Biochemist: The target is a STAS/SEC14 domain-containing protein: MGEPSKMFTSILHVDPRVVAFDATGEITDQDYTDVLIPALEQAIETNGKARALIRFGEAFEDYTARAALDDAQFGLTHLSDFEKIAVATDTGWIHNGVALFAHLSPIPVRLFAGDQTDAAFVWLTEDT

The starting design is a 64-residue minibinder: SAEAQYFIYASIAKYLYKEGDKEKLEEALKIVEEYLKNSDDEKEKEAYKEIIDMLKKYLKKLSQ

Predicted starting complex, target first:
């Protein structure tokens, strides 16, 4: 049996400023606490700010209610610690929530289709 | 799920209320009303309606 926190799987990439995860199955608060948040905190500590990609692909099923709350709380309370946020998803209510957040956000937030991870990395590595 | 959807959107609404940002709350209300109008999923619609009610309540509180 694998670890309970394996619902976020790291996406291979080369830019150390970027934290990239593929969300699979049902995302729980433990997945956030054990995997995503520590990775983001480490990137912030190392680089001063973080660039993030979260992909909700075909293997993604849902959030638990607790995980949805943890995601929103972390993003909103650490908003000044992000440089760029990319979300790759084909799930309509996630797309719409990210679009709402992006419209209101002082930092760049951008949506990509679930299969456009390469385009998301190109955008995340741009320095303007 | 509708429950996860509600919590994410409610967190955004609450954040804007605590900031006292009436203009962004008005923008969020318009945006979520458009999401409701365009939704084909009854569970999504329920979540959007609850968020709309919450945004309206927050706007009233800031106007007092």
């Amino acid at each position: 049996m694998g670890e309970p926190s394996k619902m976020f799987t790291s996406i291979l990439h080369v830019d150390p400023r970027v934290v990239a995860f593929d969300a699979t199955g049902e995302i729980t608060d433990q997945d956030y606490t054990d995997v995503l948040i520590p990775a983001l905190e480490q990137a912030i500590e190392t680089n001063g700010k973080a660039r993030a990609l979260i992909r909700f692909g075909e293997a993604f099923e849902d959030y638990t209610a607790r995980a949805a709350l943890d995601d929103a709380q972390f993003g909103l309370t650490h908003l000044s610690d992000f440089e760029k946020i990319a979300v790759a998803t084909d799930t309509g209510w996630i797309h719409n929530g990210v679009a709402l957040f992006a419209h209101l956000s002082p930092i760049p937030v951008r949506l990509f289709a679930g299969d456009q991870t390469d385009a998301a990395f190109v955008w995340l590595t741009e320095d303007t | 799920s509708a429950e996860a959807q509600y919590f994410i959107y409610a967190s955004i609404a609450k954040y804007l209320y605590k900031e006292g940002d009436k203009e962004k709350l008005e923008e969020a209300l318009k945006i979520v009303e458009e999401y409701l109008k365009n939704s084909d999923d009854e569970k999504e619609k329920e979540a959007y309606k609850e968020i709309i009610d919450m945004l309206k309540k927050y706007l009233k509180k800031l106007s007092q």

What does the site look like?

Structural biologist: It is largely helical and nonpolar. The target offers A65, A68, L69, A72 and L76 along one stretch, W93, G97, L100, F101 and L104 along another, and polar groups at D62, D71, N96 and H103. The binder meets them with three helices. All structures and binding changes here come from computed predictions, not measurements. I flag target residues as such; the rest are the binder's.

Biochemist: Call the best design so far the parent. E3, in helix 1, rests against target A65. Does the E3->R mutant bind more tightly?

Structural biologist: No, predicted binding is essentially unchanged, so the parent stays. Arginine also meets target A65, and the sign of the charge seems to matter little.

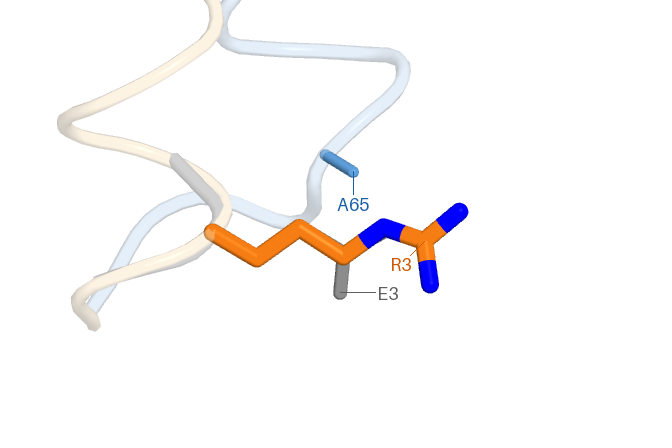
E3->R beside target A65, with the old side chain gray, the new one orange and target residues blue. The close-ups each come from a single predicted structure, whose polar contacts are dashed; the discussion ignores those that don't recur across predictions.

Biochemist: Y35, in helix 2, lies against target N96 and hydrogen-bonds to the target backbone at N96 and L100. Does Y35->K raise, lower or preserve binding?

Structural biologist: It lowers predicted binding sharply. No reliable bound arrangement emerges. Presumably flexible lysine cannot substitute for a rigid ring holding a hydroxyl in place.

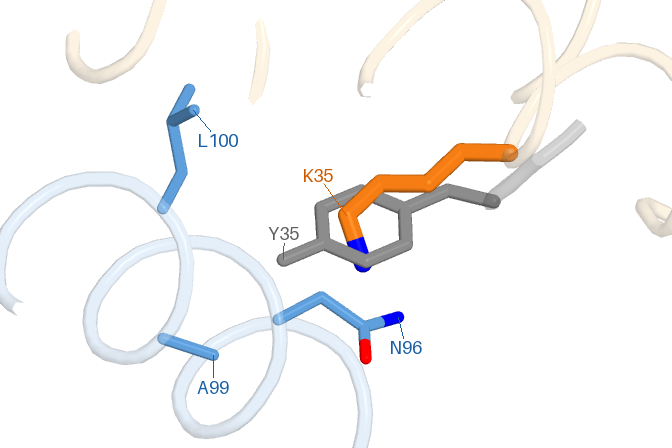
Y35->K with target N96, A99 and L100.

Biochemist: In helix 1, F7 touches target A65, S11 grazes target L69, A72 and L76, and Y15 meets target L76. What would you expect from F7->I/S11->E/Y15->H?

Structural biologist: Expect stronger binding, probably; this becomes the parent. I7 spans target A65, A68 and L69, E11 lies against target L69 and A72, and H15 keeps target L76. L16 also gains target L104. Broader coverage may explain the gain, but no single replacement can take the credit.

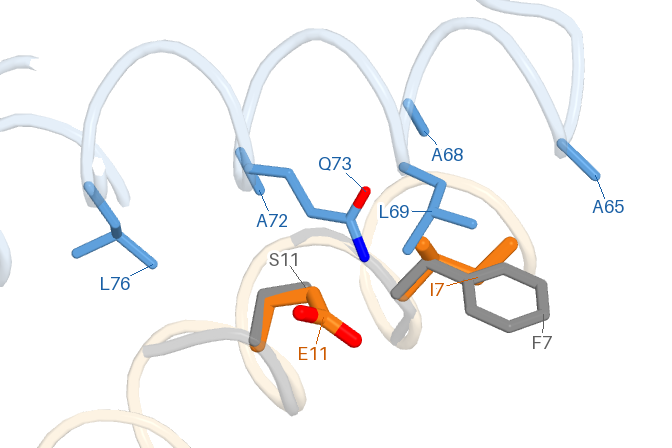
F7->I/S11->E with target A65, A68, L69, A72 and L76.

Biochemist: Y35 still bonds to the target backbone at N96 and L100. Does Y35->R lose affinity?

Structural biologist: Yes, predicted affinity drops. Arginine keeps the bond and packing at target N96 but misses target L100, while I8 and Y9 lose contacts with target W93 and Y48 loses its bond to target N96. Tyrosine may help seat its neighbours.

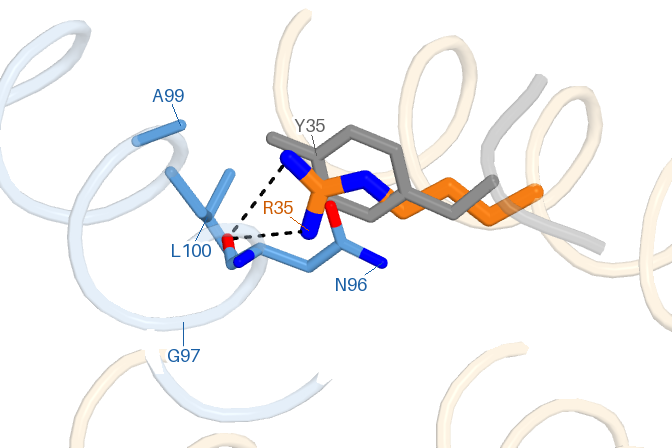
Y35->R with target N96, G97, A99 and L100.

Biochemist: I12 touches target L100, Y35 makes those backbone bonds, and E44, in helix 3, leans on target W93. What is the expected effect of I12->R/Y35->V/E44->D?

Structural biologist: It is expected to diminish binding greatly, and the complex cannot be placed with confidence. Putting a charge in a nonpolar patch and removing the tyrosine are both plausible causes.

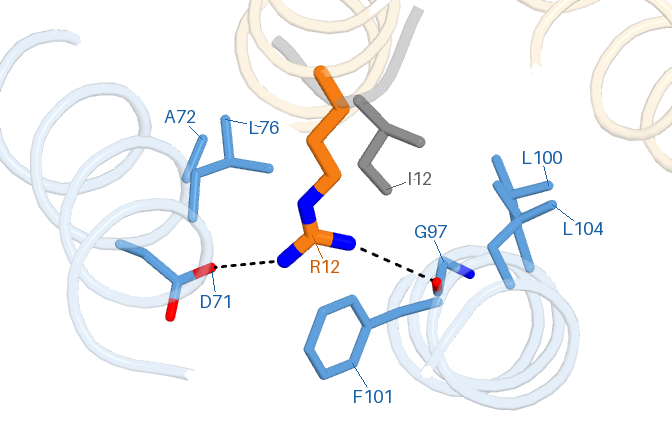
I12->R with target D71, L76, L100, F101 and L104.

Biochemist: L16, in helix 1, sits against target L104. True or false: L16->V would favor binding.

Structural biologist: True in the prediction, and it is carried forward. The shorter valine only brushes target L104, so the contacts do not explain the gain.

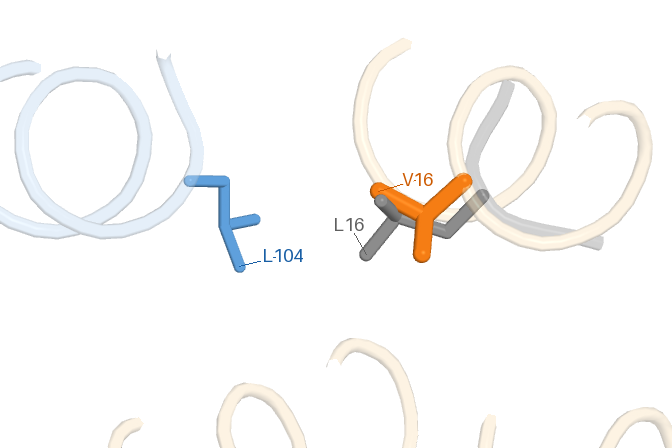
L16->V beside target L104.

Biochemist: E11 lies against target L69 and A72. Does E11->L bind more tightly than the parent?

Structural biologist: No; modelled binding is far weaker. Leucine touches the same residues, and Y9 adds contact with target N96, so the cause is unclear. Perhaps glutamate suits a partly exposed position, with its stem against the target and its charge in water.

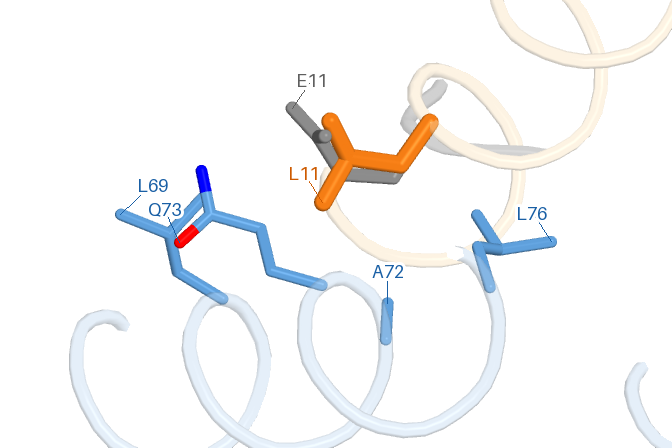
E11->L with target L69, A72, Q73 and L76.

Biochemist: Consider E3->M, where the glutamate touches target A65. Does it raise, lower or preserve binding?

Structural biologist: It raises predicted binding and joins the parent. Methionine also touches target A65. Since arginine makes no difference, an uncharged, nonpolar chain may simply suit that alanine's methyl group better than either charge does.

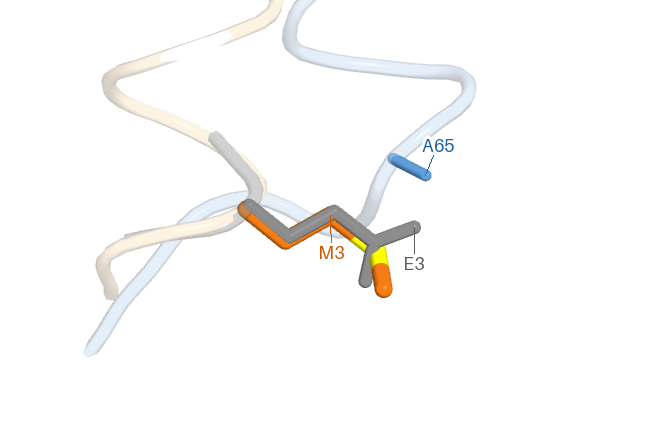
E3->M beside target A65.

Biochemist: What would you expect from Y35->W, given the tyrosine's bonds to the target backbone at N96 and L100?

Structural biologist: Expect much weaker binding. Tryptophan lies against both residues but bonds to neither, and Y9 loses its bond to target G97. Despite new contacts elsewhere, an aromatic ring seems insufficient without tyrosine's shape and hydroxyl.

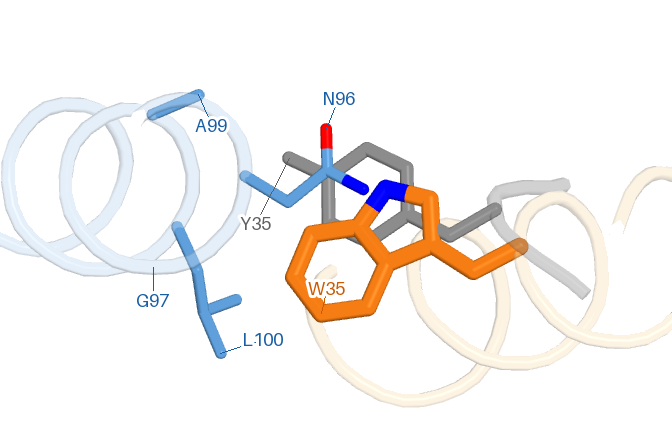
Y35->W with target N96, G97, A99 and L100.

Biochemist: Y9, in helix 1, bonds to the target backbone at W93 and G97 and covers target G97 and L100. Does Y9->L lose affinity?

Structural biologist: No, predicted affinity is about the same, and the parent keeps Y9. Leucine only skims target G97 and L100, and I8 and E44 leave target W93. New contacts, I12 with target F101 and E27 with target H103, may compensate.

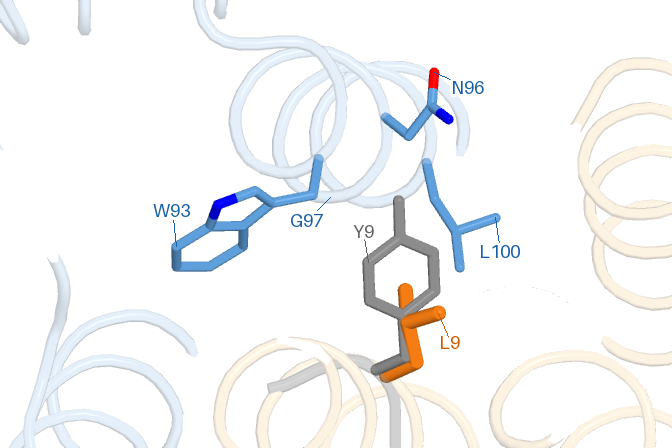
Y9->L with target W93, N96, G97 and L100.

Biochemist: E42, K45 and A47, in helix 3, make no lasting contact with the target. What is the expected effect of E42->K/K45->R/A47->M?

Structural biologist: It is expected to diminish binding. The new side chains also stay off the target. E44 loses target W93, while Y9 gains target N96 and E27 gains target H103. The effect looks indirect, with no clear culprit.

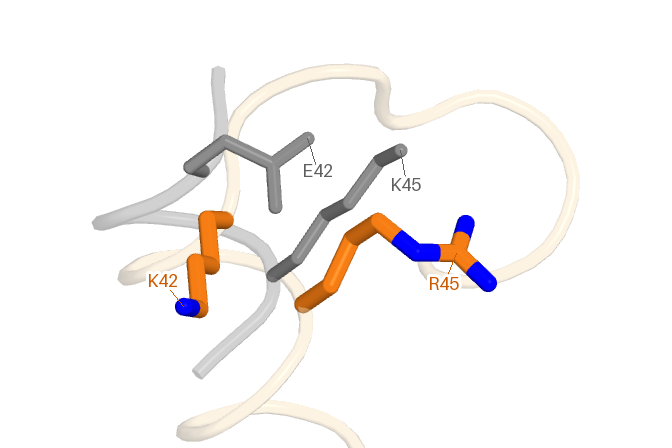
E42->K/K45->R, with no target residue close enough to draw.

Biochemist: Y9 bonds to the target backbone, E44 touches target W93, and Y48, in helix 3, hydrogen-bonds to target N96. True or false: Y9->T/E44->I/Y48->I would favor binding.

Structural biologist: False; it is predicted to disfavor binding strongly. T9 hardly reaches target L100, neither new isoleucine engages the target, and I8 loses target W93. Together the replacements probably strip too much from around target W93 and N96.

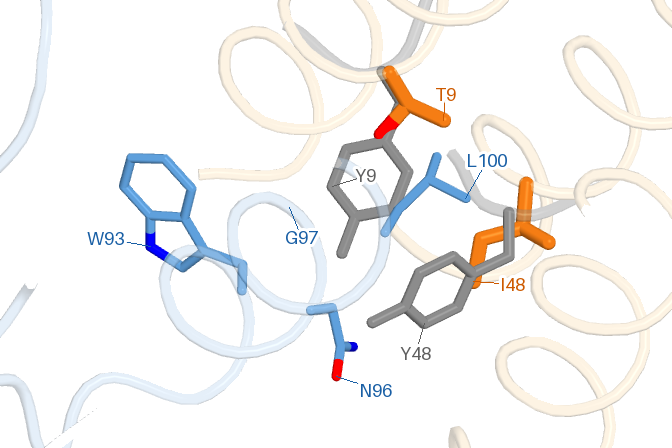
Y9->T/Y48->I with target W93, N96, G97 and L100.

Biochemist: I8 nestles among target Y63, A68 and W93, H15 touches target L76, and K24, in helix 2, touches target L104 and bonds to its backbone. Does I8->M/H15->L/K24->E bind more tightly?

Structural biologist: No; computed binding is much weaker. M8 adds target D71 and L15 adds target F101, but E24 scarcely reaches target L104. S1 also loses a bond to target D62, and A4 leaves target W93. Glutamate cannot donate a hydrogen bond as lysine does, which may contribute, though the replacements are not separated.

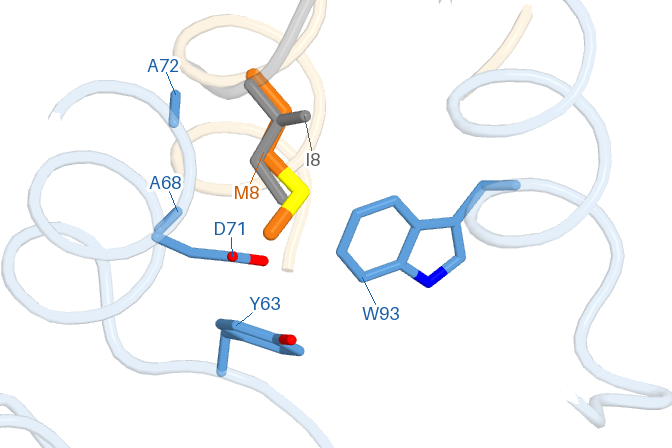
I8->M with target Y63, A68, D71, A72 and W93.

Biochemist: K57, in helix 3, has no persistent target contact. Does K57->E raise, lower or preserve binding?

Structural biologist: It preserves predicted binding, and the parent stands. Glutamate stays off the target too, which probably explains why the charge reversal is tolerated.

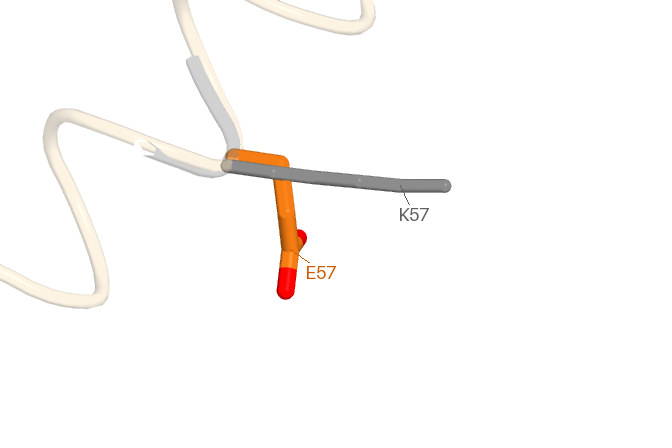
K57->E, with no target residue near enough to show.

Biochemist: Y9 bonds to the target backbone, I12 touches target L100, and I31, in helix 2, touches target L100 and H103. What would you expect from Y9->I/I12->V/I31->K?

Structural biologist: Expect far weaker binding. I9 keeps target L100 without the backbone bonds, V12 only grazes target L76, F101 and L104, and K31 retains its predecessor's partners. I8 and E44 lose target W93. Thinner packing and a charge beside target L100 may share the blame.

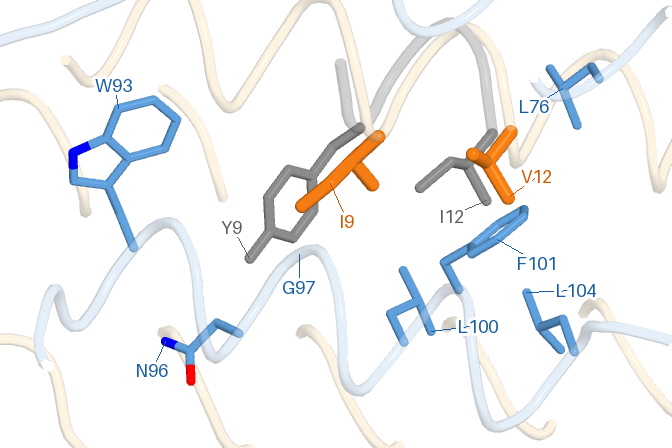
Y9->I/I12->V with target L76, W93, G97, L100, F101 and L104.

Biochemist: Y48 hydrogen-bonds to target N96. Does Y48->R lose affinity?

Structural biologist: Yes, a great deal in the prediction. Arginine finds no stable partner on the target, and Y9 slips off target L100. Although arginine can donate hydrogen bonds, it apparently lacks the geometry for this one.

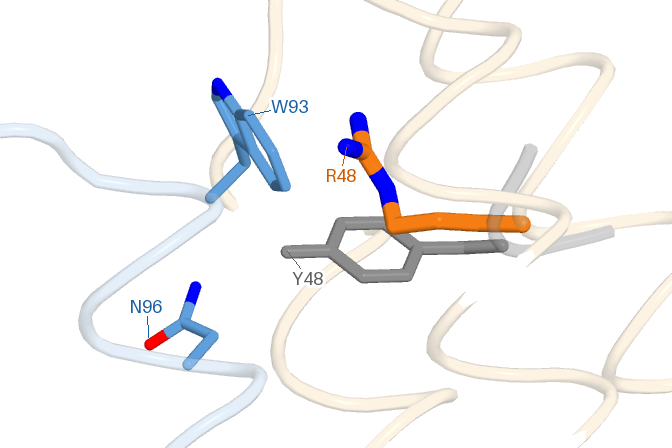
Y48->R with target W93 and N96.

Biochemist: V32, in helix 2, only brushes target L100. What is the expected effect of V32->A?

Structural biologist: It is expected to diminish binding greatly. Alanine falls short of the target, Y35 loses its bond to target L100, Y9 leaves that residue, and E44 leaves target W93. Valine probably props up the side chains that do the binding.

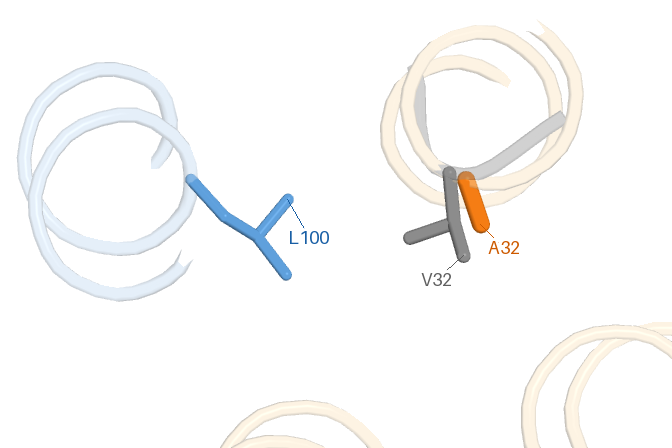
V32->A beside target L100.

Biochemist: I8 sits among target Y63, A68 and W93. True or false: I8->H would favor binding.

Structural biologist: False; modelled binding falls steeply. Histidine bonds to target D71 and lies against target D71 and A72, abandoning isoleucine's partners. The new hydrogen bond seems a poor trade for that nonpolar packing.

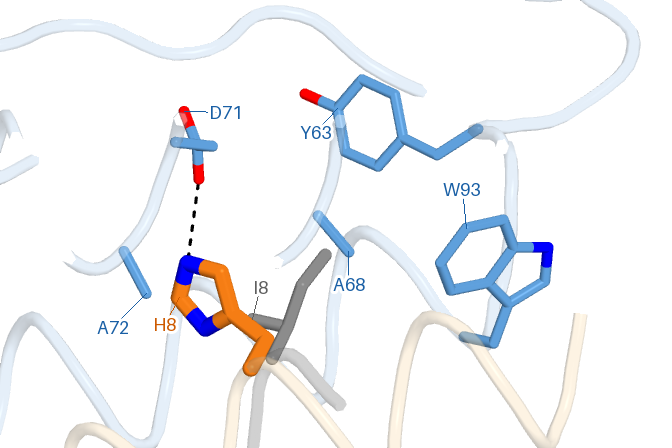
I8->H with target Y63, A68, D71, A72 and W93.

Biochemist: I31 rests on target L100 and H103. Does I31->N bind more tightly than the parent?

Structural biologist: No; predicted binding is weaker. Asparagine makes only glancing contact with them, and Y35 loses its bond to target L100. A polar side chain probably covers that leucine less well.

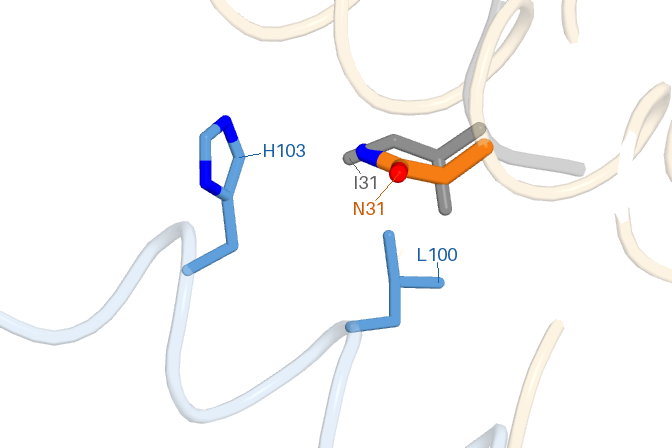
I31->N with target L100 and H103.

Biochemist: Which design comes out best overall?

Structural biologist: The one carrying E3->M/F7->I/S11->E/Y15->H/L16->V. It is predicted to bind far better than the start, with a confidently modelled interface. Its sequence is: SAMAQYIIYAEIAKHVYKEGDKEKLEEALKIVEEYLKNSDDEKEKEAYKEIIDMLKKYLKKLSQ

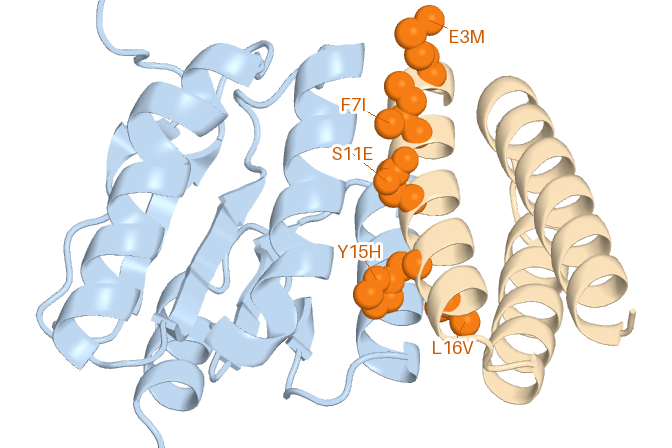
The final complex, with the target pale blue, the binder pale orange and side chains that differ from the start as orange spheres.

Biochemist: So what does this target want from a binder?

Structural biologist: The predictions favor nonpolar packing combined with well-placed tyrosines. Along helix 1, they favor methionine at position 3 against target A65, isoleucine at 8 among target Y63, A68 and W93, glutamate over leucine at 11, and valine over leucine at 16. I7 and H15 are supported only as part of a group. On the other helices, they favor Y35 bonding to the target backbone at N96 and L100, Y48 bonding to target N96, and nonpolar I31 over target L100, with V32 as a likely support. I12 and K24 look worth keeping, though neither is changed alone.

They argue against replacing Y35 or Y48, putting polar side chains at 8 or 31, and shrinking V32. Position 9 tolerates leucine and position 57 a charge reversal, but residues with little target contact are not automatically free to change, and extra contacts alone do not ensure better predicted binding.